Nanobody design against a bacterial heme-binding protein

The site on this bacterial heme-binding protein posed a problem of gripping a mostly helical surface with little relief. Small alanines and a few larger aliphatic side chains lay alongside a lysine and a glutamate, so a binder had to cover shallow nonpolar patches while accommodating both charges. All structures and binding effects here were computed, not measured, and reflect how a structure prediction model judged the interface.

Target sequence: MTTKPALKLTHAGALKALASAVAKAESLNVPQNITIVDDGGNLLAFVRMDGAKLLSRETSMSKAITAASHRQPTSRLDPNYEIKLAIAGGGRLTNLEGGLPIFIDGHCVGAVGVGSGTGAQDVEVARAALSGVGAEDQKP

Starting nanobody: QVQLQESGGGLVQAGGSLRLSCAVSGITDSINAMYWYRQAPGKQRELVAIITSGGSIFYADSAKGRFTISRDNTKNTVYLQMDNLKPEDTAVYYCNAQEGKDEYWGQGTQVTVSS

Here is the predicted structure of the unmutated complex.
């Protein structure tokens, strides 16, 4: 077989995940940058909440891309290679906490990346994005 | 449990306006976001607008510039103001509430836009 069927995260699904993450960030009173990507790491949705840190625009994207690429939380990547991972990925990859893959029906359909809080806050907001679309919970 | 009741639908001439209401009752403290969806005959239900519990608002492209979502916390009601209506806006409009993993739906209100 030269092709196979695939599940694709829609932009409506990405907006739903984004809104759920924003709601959690609002409840924590921690403004965030939140990125939703598809399974290829392509941007589907993004928000910079008012008051979120500038750097987290880039790191939320890197966290999402890394989680999609590796199909696991960014926090599970080997911490001893943090700088090497970032250099080897040309700044597109990171093991900073806050990136989680989106699994629906056993398929990785995308990922979420969250930044501007503590690592734990970033992960909590990312888990809310997963919950909002009925994705499998992802423990860091 | 959360219960949702839409109202405000009806027949309107093209170029006109309607304001849909979604009355929310029950235990509402944990609702994350409220949504408007619509479903035209023979089409899939599509997202129109979102308002989060904290007041952040998102629109689908089809709604931008003509539709406005809002909320009145004192009445536990979410609104969809629809301006410059077109026949393509003819659909059943549904209110939806997200509470963690749980979703609640209203029964829908019909909007019909005549030429």
């Amino acid at each position: 077989m030269t092709t196979k069927p695939a599940l694709k995260l829609t932009h409506a699904g990405a907006l739903k995940a984004l809104a759920s993450a924003v709601a959690k960030a609002e409840s924590l009173n921690v403004p965030q940058n939140i990125t939703i990507v598809d399974d290829g790491g392509n941007l589907l949705a993004f928000v910079r909440m008012d008051g979120a840190k500038l750097l987290s625009r880039e790191t939320s994207m890197s966290k999402a891309i890394t989680a999609a690429s590796h199909r696991q939380p960014t926090s599970r990547l080997d911490p001893n290679y943090e700088i090497k991972l970032a250099i080897a990925g040309g700044g597109r990859l990171t093991n900073l906490e806050g990136g989680l893959p989106i699994f629906i029906d056993g398929h990785c359909v995308g990922a979420v990346g969250v930044g501007s809080g503590t690592g734990a806050q970033d992960v909590e907001v990312a888990r809310a994005a997963l919950s909002g679309v009925g994705a499998e919970d992802q423990k860091p | 449990q959360v219960q949702l009741q839409e109202s405000g639908g009806g027949l309107v001439q093209a170029g006109g306006s309607l304001r849909l209401s979604c009355a929310v009752s029950g235990i509402t403290d944990s609702i994350n976001a409220m949504y408007w969806y619509r479903q035209a005959p023979g089409k899939q239900r599509e997202l129109v607008a979102i308002i989060t519990s904290g007041g952040s608002i998102f629109y689908a492209d089809s709604a931008k510039g003509r539709f406005t979502i809002s909320r009145d916390n004192t009445k536990n009601t979410v609104y969809l103001q629809m301006d410059n209506l077109k026949p393509e806006d003819t659909a059943v409009y549904y209110c939806n509430a997200q509470e963690g993993k749980d979703e609640y739906w209203g029964q829908g209100t019909q909007v019909t836009v005549s030429s």

Residues are numbered sequentially along each chain, not by an antibody scheme. At the start, binder L47, I50 and F58 together covered target A12, L15, L18 and A19. Binder T52, G54 and S56 hydrogen-bonded to target E26, while binder Y35 lay against target K16 and binder E103 formed a salt bridge with it. Each mutant was built on and compared with the working design, the best one up to that point. All replacements were in the binder.

Mutant 1. G54R/K101G changed a CDR2 glycine whose backbone bonded to target E26 and a CDR3 lysine that grazed target S131. The modelled interaction became much weaker, and both replacements were dropped. No reliable pose emerged, so it was unclear whether either one or the combination was responsible.

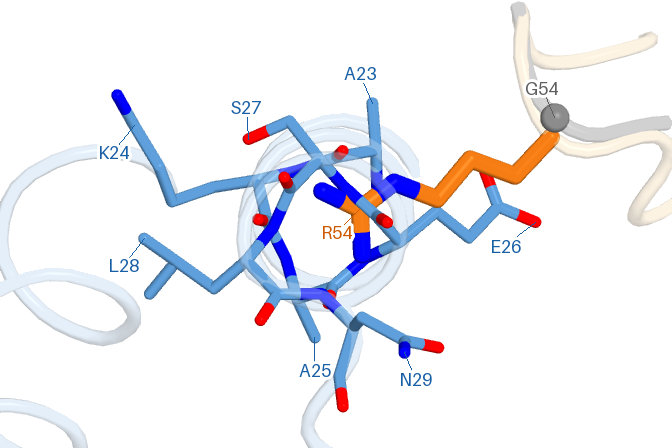
G54R overlaid on the earlier pose near target E26 and S27, with the old side chain gray, the new one orange and target residues blue. These views use one predicted model apiece and draw its polar contacts as dashes; only those that persist from model to model count as bonds in the text.

Mutant 2. I57T/E99N replaced a CDR2 and a CDR3 residue, neither in steady contact with the target. The pair was expected to enhance affinity and entered the working design. T57 still made no steady contact, and N99 only brushed target S131. Losing an exposed hydrophobic group or a negative charge may have helped, but the contacts did not explain the gain.

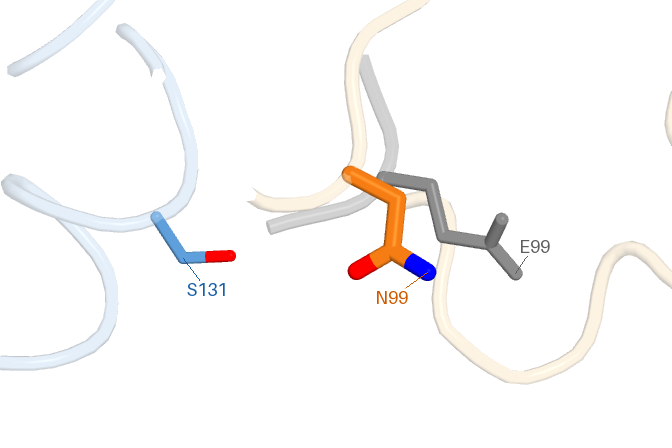
E99N beside target S131, with the previous binder overlaid on the new pose.

Mutant 3. G54K alone put a lysine in place of the glycine that bonded through its backbone to target E26. It ranked far lower and was set aside. The model found no dependable binding arrangement. Evidently a positive charge near the glutamate was not enough in this background, perhaps because the loop as it stood relied on glycine's flexibility.

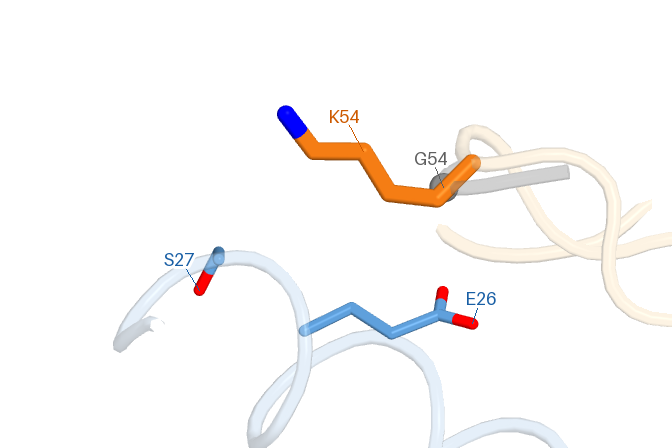
G54K with target E26 and S27.

Mutant 4. A33G/T52A/S53Y altered CDR1 and CDR2. Binder A33 and S53 had lightly touched target A19 and A23, respectively, while T52 rested on A19, V22 and A23 and hydrogen-bonded to E26. Predicted affinity fell sharply, and the working design stood. The pose was uncertain. Alanine lacks threonine's hydroxyl, making the lost bond to E26 a plausible cause, though the other replacements could have contributed.

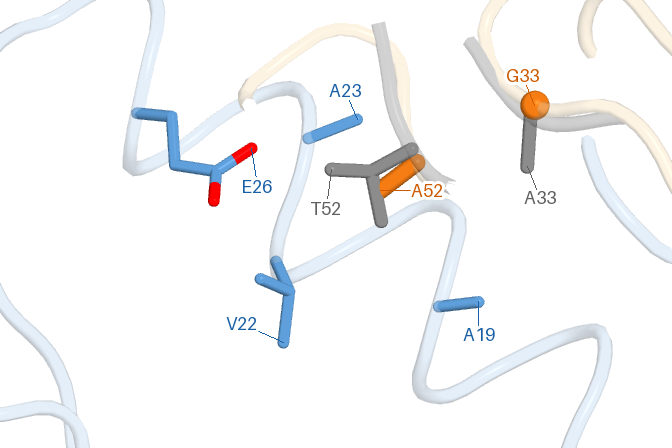
T52A and A33G overlaid on the earlier pose, with target A19, V22, A23 and E26.

Mutant 5. In I50V/G100T, the CDR2 isoleucine had covered target L15 and A19, and the CDR3 glycine had made backbone hydrogen bonds with target S131 and G134. This mutant was rejected with a much weaker modelled interaction and no trustworthy pose. Valine may have underfilled the nonpolar patch, or a branched threonine may have obstructed the close backbone approach.

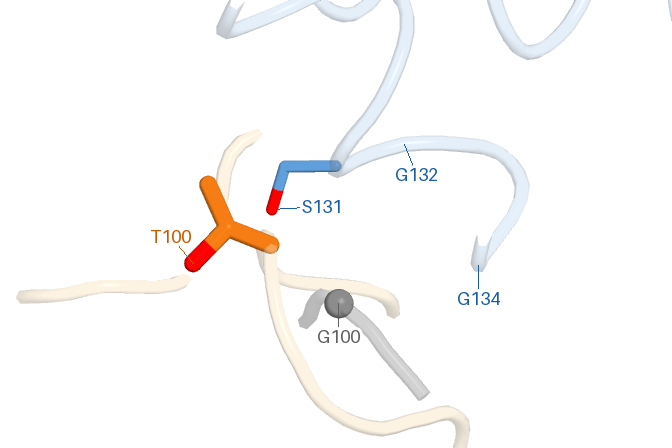
G100T overlaid on the earlier pose, with target S131, G132 and G134.

Mutant 6. T28L/Q98K paired a CDR1 position lacking steady contact with a CDR3 glutamine that hydrogen-bonded to target K16 and lay against K16, G132 and V133. The combination was expected to reduce affinity greatly and was not kept. No pose could be assigned with confidence. Suspicion fell on K98, which would bring a positive charge beside the target's lysine.

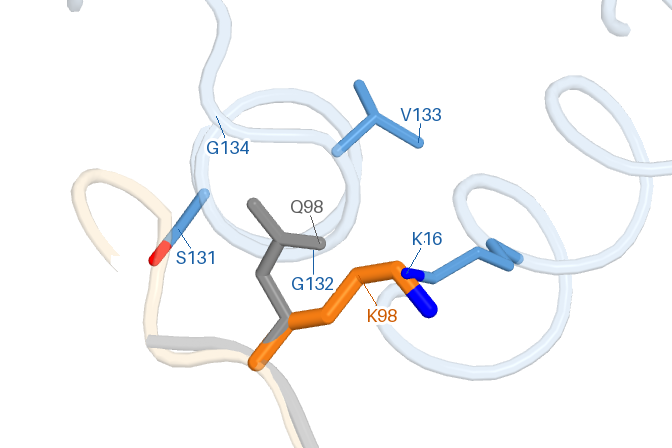
Q98K overlaid on the earlier pose, with target K16 and S131 through G134.

Mutant 7. S53A/G100F removed a hydroxyl at the edge of target A23 and enlarged the glycine bonded to target S131 and G134. It ranked far below the working design and was discarded, its placement unresolved. Together with mutant 5, this suggested little room for a side chain at binder position 100, although neither tested that position alone.

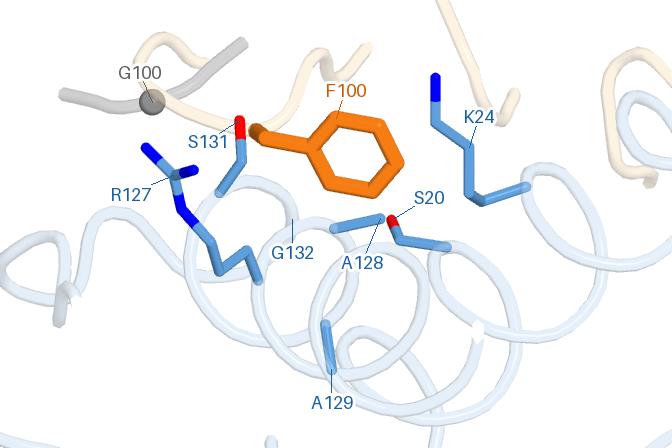
G100F overlaid on the earlier pose near target S20, K24, S131 and G132.

Mutant 8. Q98K was tried by itself, replacing the amide that bonded to target K16. The modelled interaction weakened greatly, leaving the working design unchanged. Again there was no reliable pose. This replacement was therefore sufficient to account for mutant 6, probably because lysine cannot accept a hydrogen bond from K16 and would repel it.

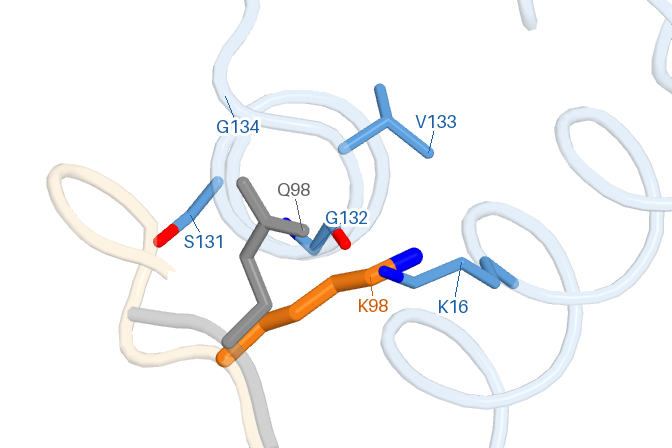
Q98K alone, overlaid on the earlier pose near target K16, G132 and V133.

Mutant 9. Y35S/S53L/Q98R changed two partners of target K16, the CDR1 tyrosine that lay against it and bonded to its backbone, and the glutamine, along with the serine near target A23. A large drop in predicted affinity ruled it out. The nanobody docked differently: S35 had no steady contact, L53 skimmed target P79 and E97, and R98 bonded to the backbone of target P140 while sitting near the like-charged R76. Disturbing both partners of K16 may have undermined the original pose.

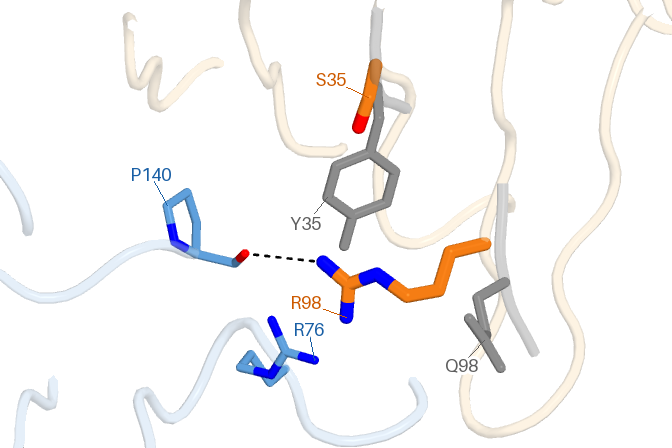
Q98R and Y35S with target R76 and P140, the previous binder overlaid on the new pose.

Mutant 10. T28I/S56G/F58Y involved the noncontacting threonine, the CDR2 serine bonded to target E26 and the phenylalanine resting on target A19. It ranked much lower and went no further. In a changed pose, Y58 met target I87, while I28 and G56 had no steady partners. Removing a hydroxyl from E26 and adding one at the nonpolar patch were both plausible causes.

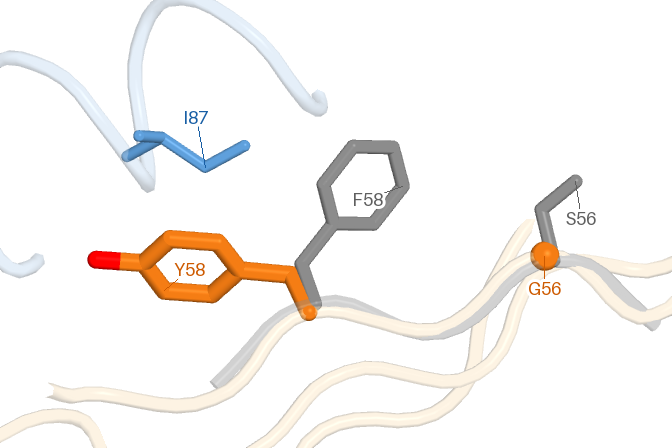
F58Y and S56G with target I87, the previous binder overlaid on the new pose.

Mutant 11. G54K/Q98K combined replacements at the glycine contacting target E26 and the glutamine contacting target K16. The modelled interaction was far weaker, with no credible pose, and the pair was dropped. Each had been unfavorable alone, and neither compensated for the other.

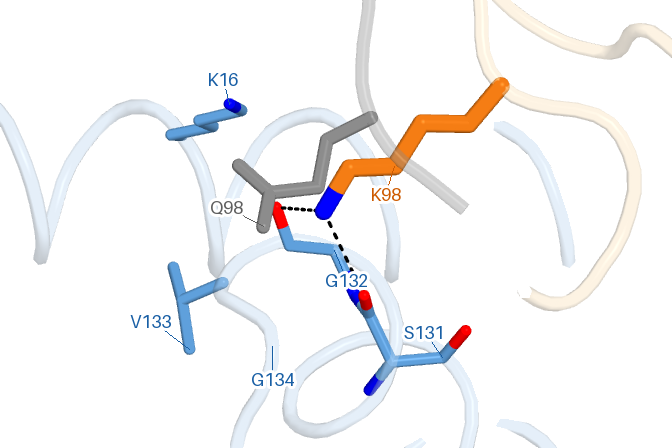
Q98K in the double mutant, with target K16 and S131 through G134.

Mutant 12. A33L lengthened the CDR1 side chain that only just reached target A19. The modelled interaction got stronger, and L33 joined the working design. The leucine settled against target A19 and S20, probably filling space that these small residues left open. Binder F58 gained contact with target L18, and binder Q98 bonded to the backbone of target G132. In exchange, binder N32 stopped packing against target S20 and A23, and binder Y35 lost its bond to the K16 backbone.

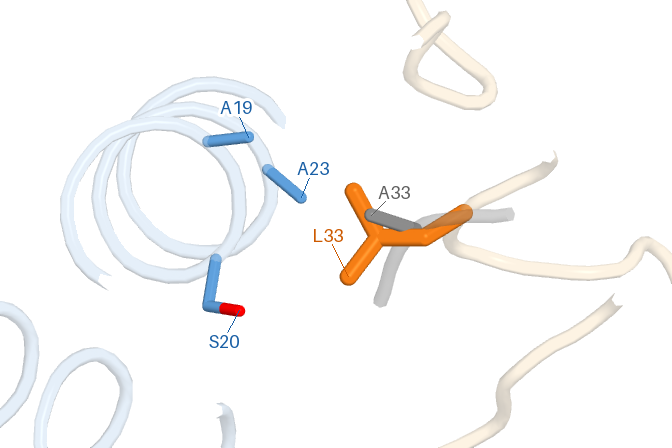
A33L with target A19, S20 and A23.

Mutant 13. S56Y/F58I replaced the serine bonded to target E26 and the ring that now spanned target L18, A19 and V22. This was expected to reduce affinity and was not retained. Y56 lay on target V22 and V47, I58 on L15 and A19, and binder T52 gained contact with V22. The new packing apparently did not repay the loss of the hydrogen bond and the ring's coverage.

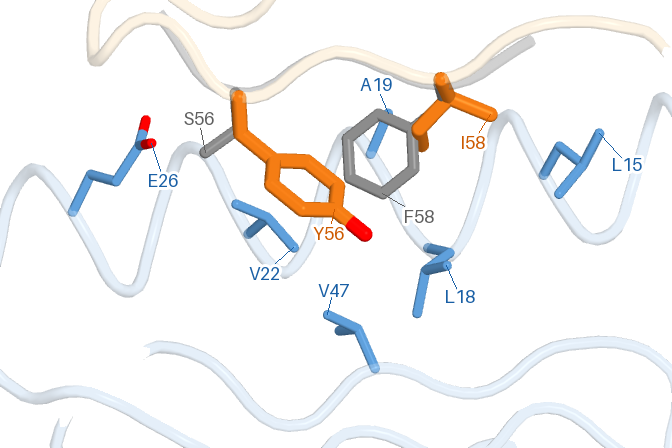
F58I and S56Y with target L15, L18, A19, V22, E26 and V47.

Mutant 14. N32D/S53R/G54K changed an asparagine grazing target A23, a serine now without steady contact, and the glycine bonded to target E26. It ranked higher and became the working design. K54 lay along E26 and hydrogen-bonded to its backbone, and binder K101 packed against target S131. D32 still only grazed A23, and R53 had no steady partner. Since G54K alone had fared badly in mutant 3, its effect seemed to depend on L33, D32 or R53, and no single replacement could be credited.

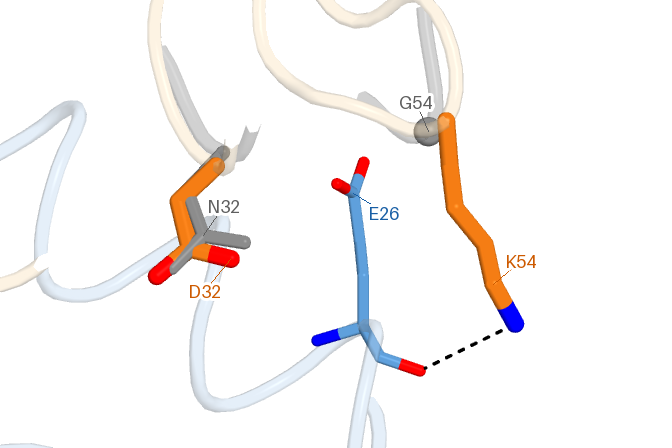
G54K and N32D with target E26.

Mutant 15. T52N/S56L replaced both hydroxyl side chains bonded to target E26, of which T52 also rested on target A23. Predicted affinity dropped steeply, and neither was kept. The pose shifted, with both new residues against A23 and N52 bonding to its backbone and to E26. Leucine could not replace serine's hydrogen bond, a possible cause shared with mutants 10 and 13.

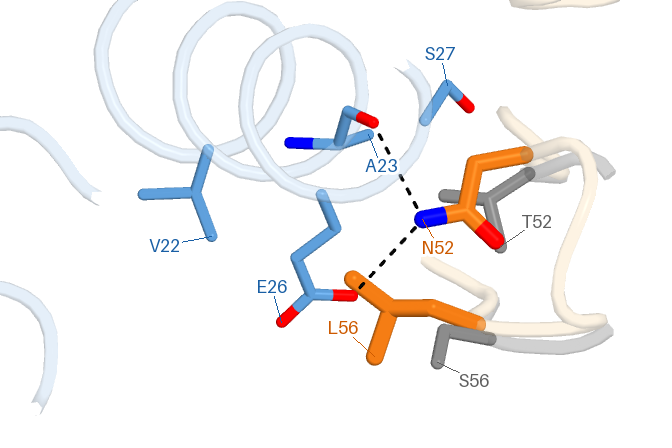
T52N and S56L with target V22, A23, E26 and S27, the previous binder overlaid on the new pose.

The best design was mutant 14, carrying N32D/A33L/S53R/G54K/I57T/E99N. It ranked far above the starting nanobody, and its interface was predicted with confidence.

Final nanobody: QVQLQESGGGLVQAGGSLRLSCAVSGITDSIDLMYWYRQAPGKQRELVAIITRKGSTFYADSAKGRFTISRDNTKNTVYLQMDNLKPEDTAVYYCNAQNGKDEYWGQGTQVTVSS

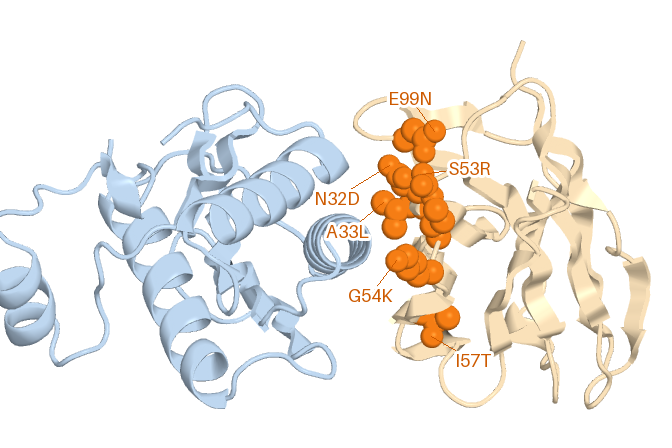
The final complex, with the target pale blue, the binder pale orange and side chains differing from the start as orange spheres.

For this target, the predictions favored nonpolar cover along the helix: binder L47 and I50 over target A12, L15 and A19, an aromatic F58 over L18, A19 and V22, and leucine rather than alanine at binder position 33 over A19, S20 and A23. At target E26, they favored the small hydroxyl side chains of binder T52 and S56, with K54 accepted only in the later background. Target K16 was held by the ring of binder Y35 and the charge of E103, while neutral binder Q98 bonded to the target G132 backbone and binder K101 rested on S131. The clearest thing to avoid was a positive charge at binder position 98. Enlarging G100, shrinking I50 or Y35, and replacing T52, S56 or F58 were also disfavored, though only ever tested in combinations.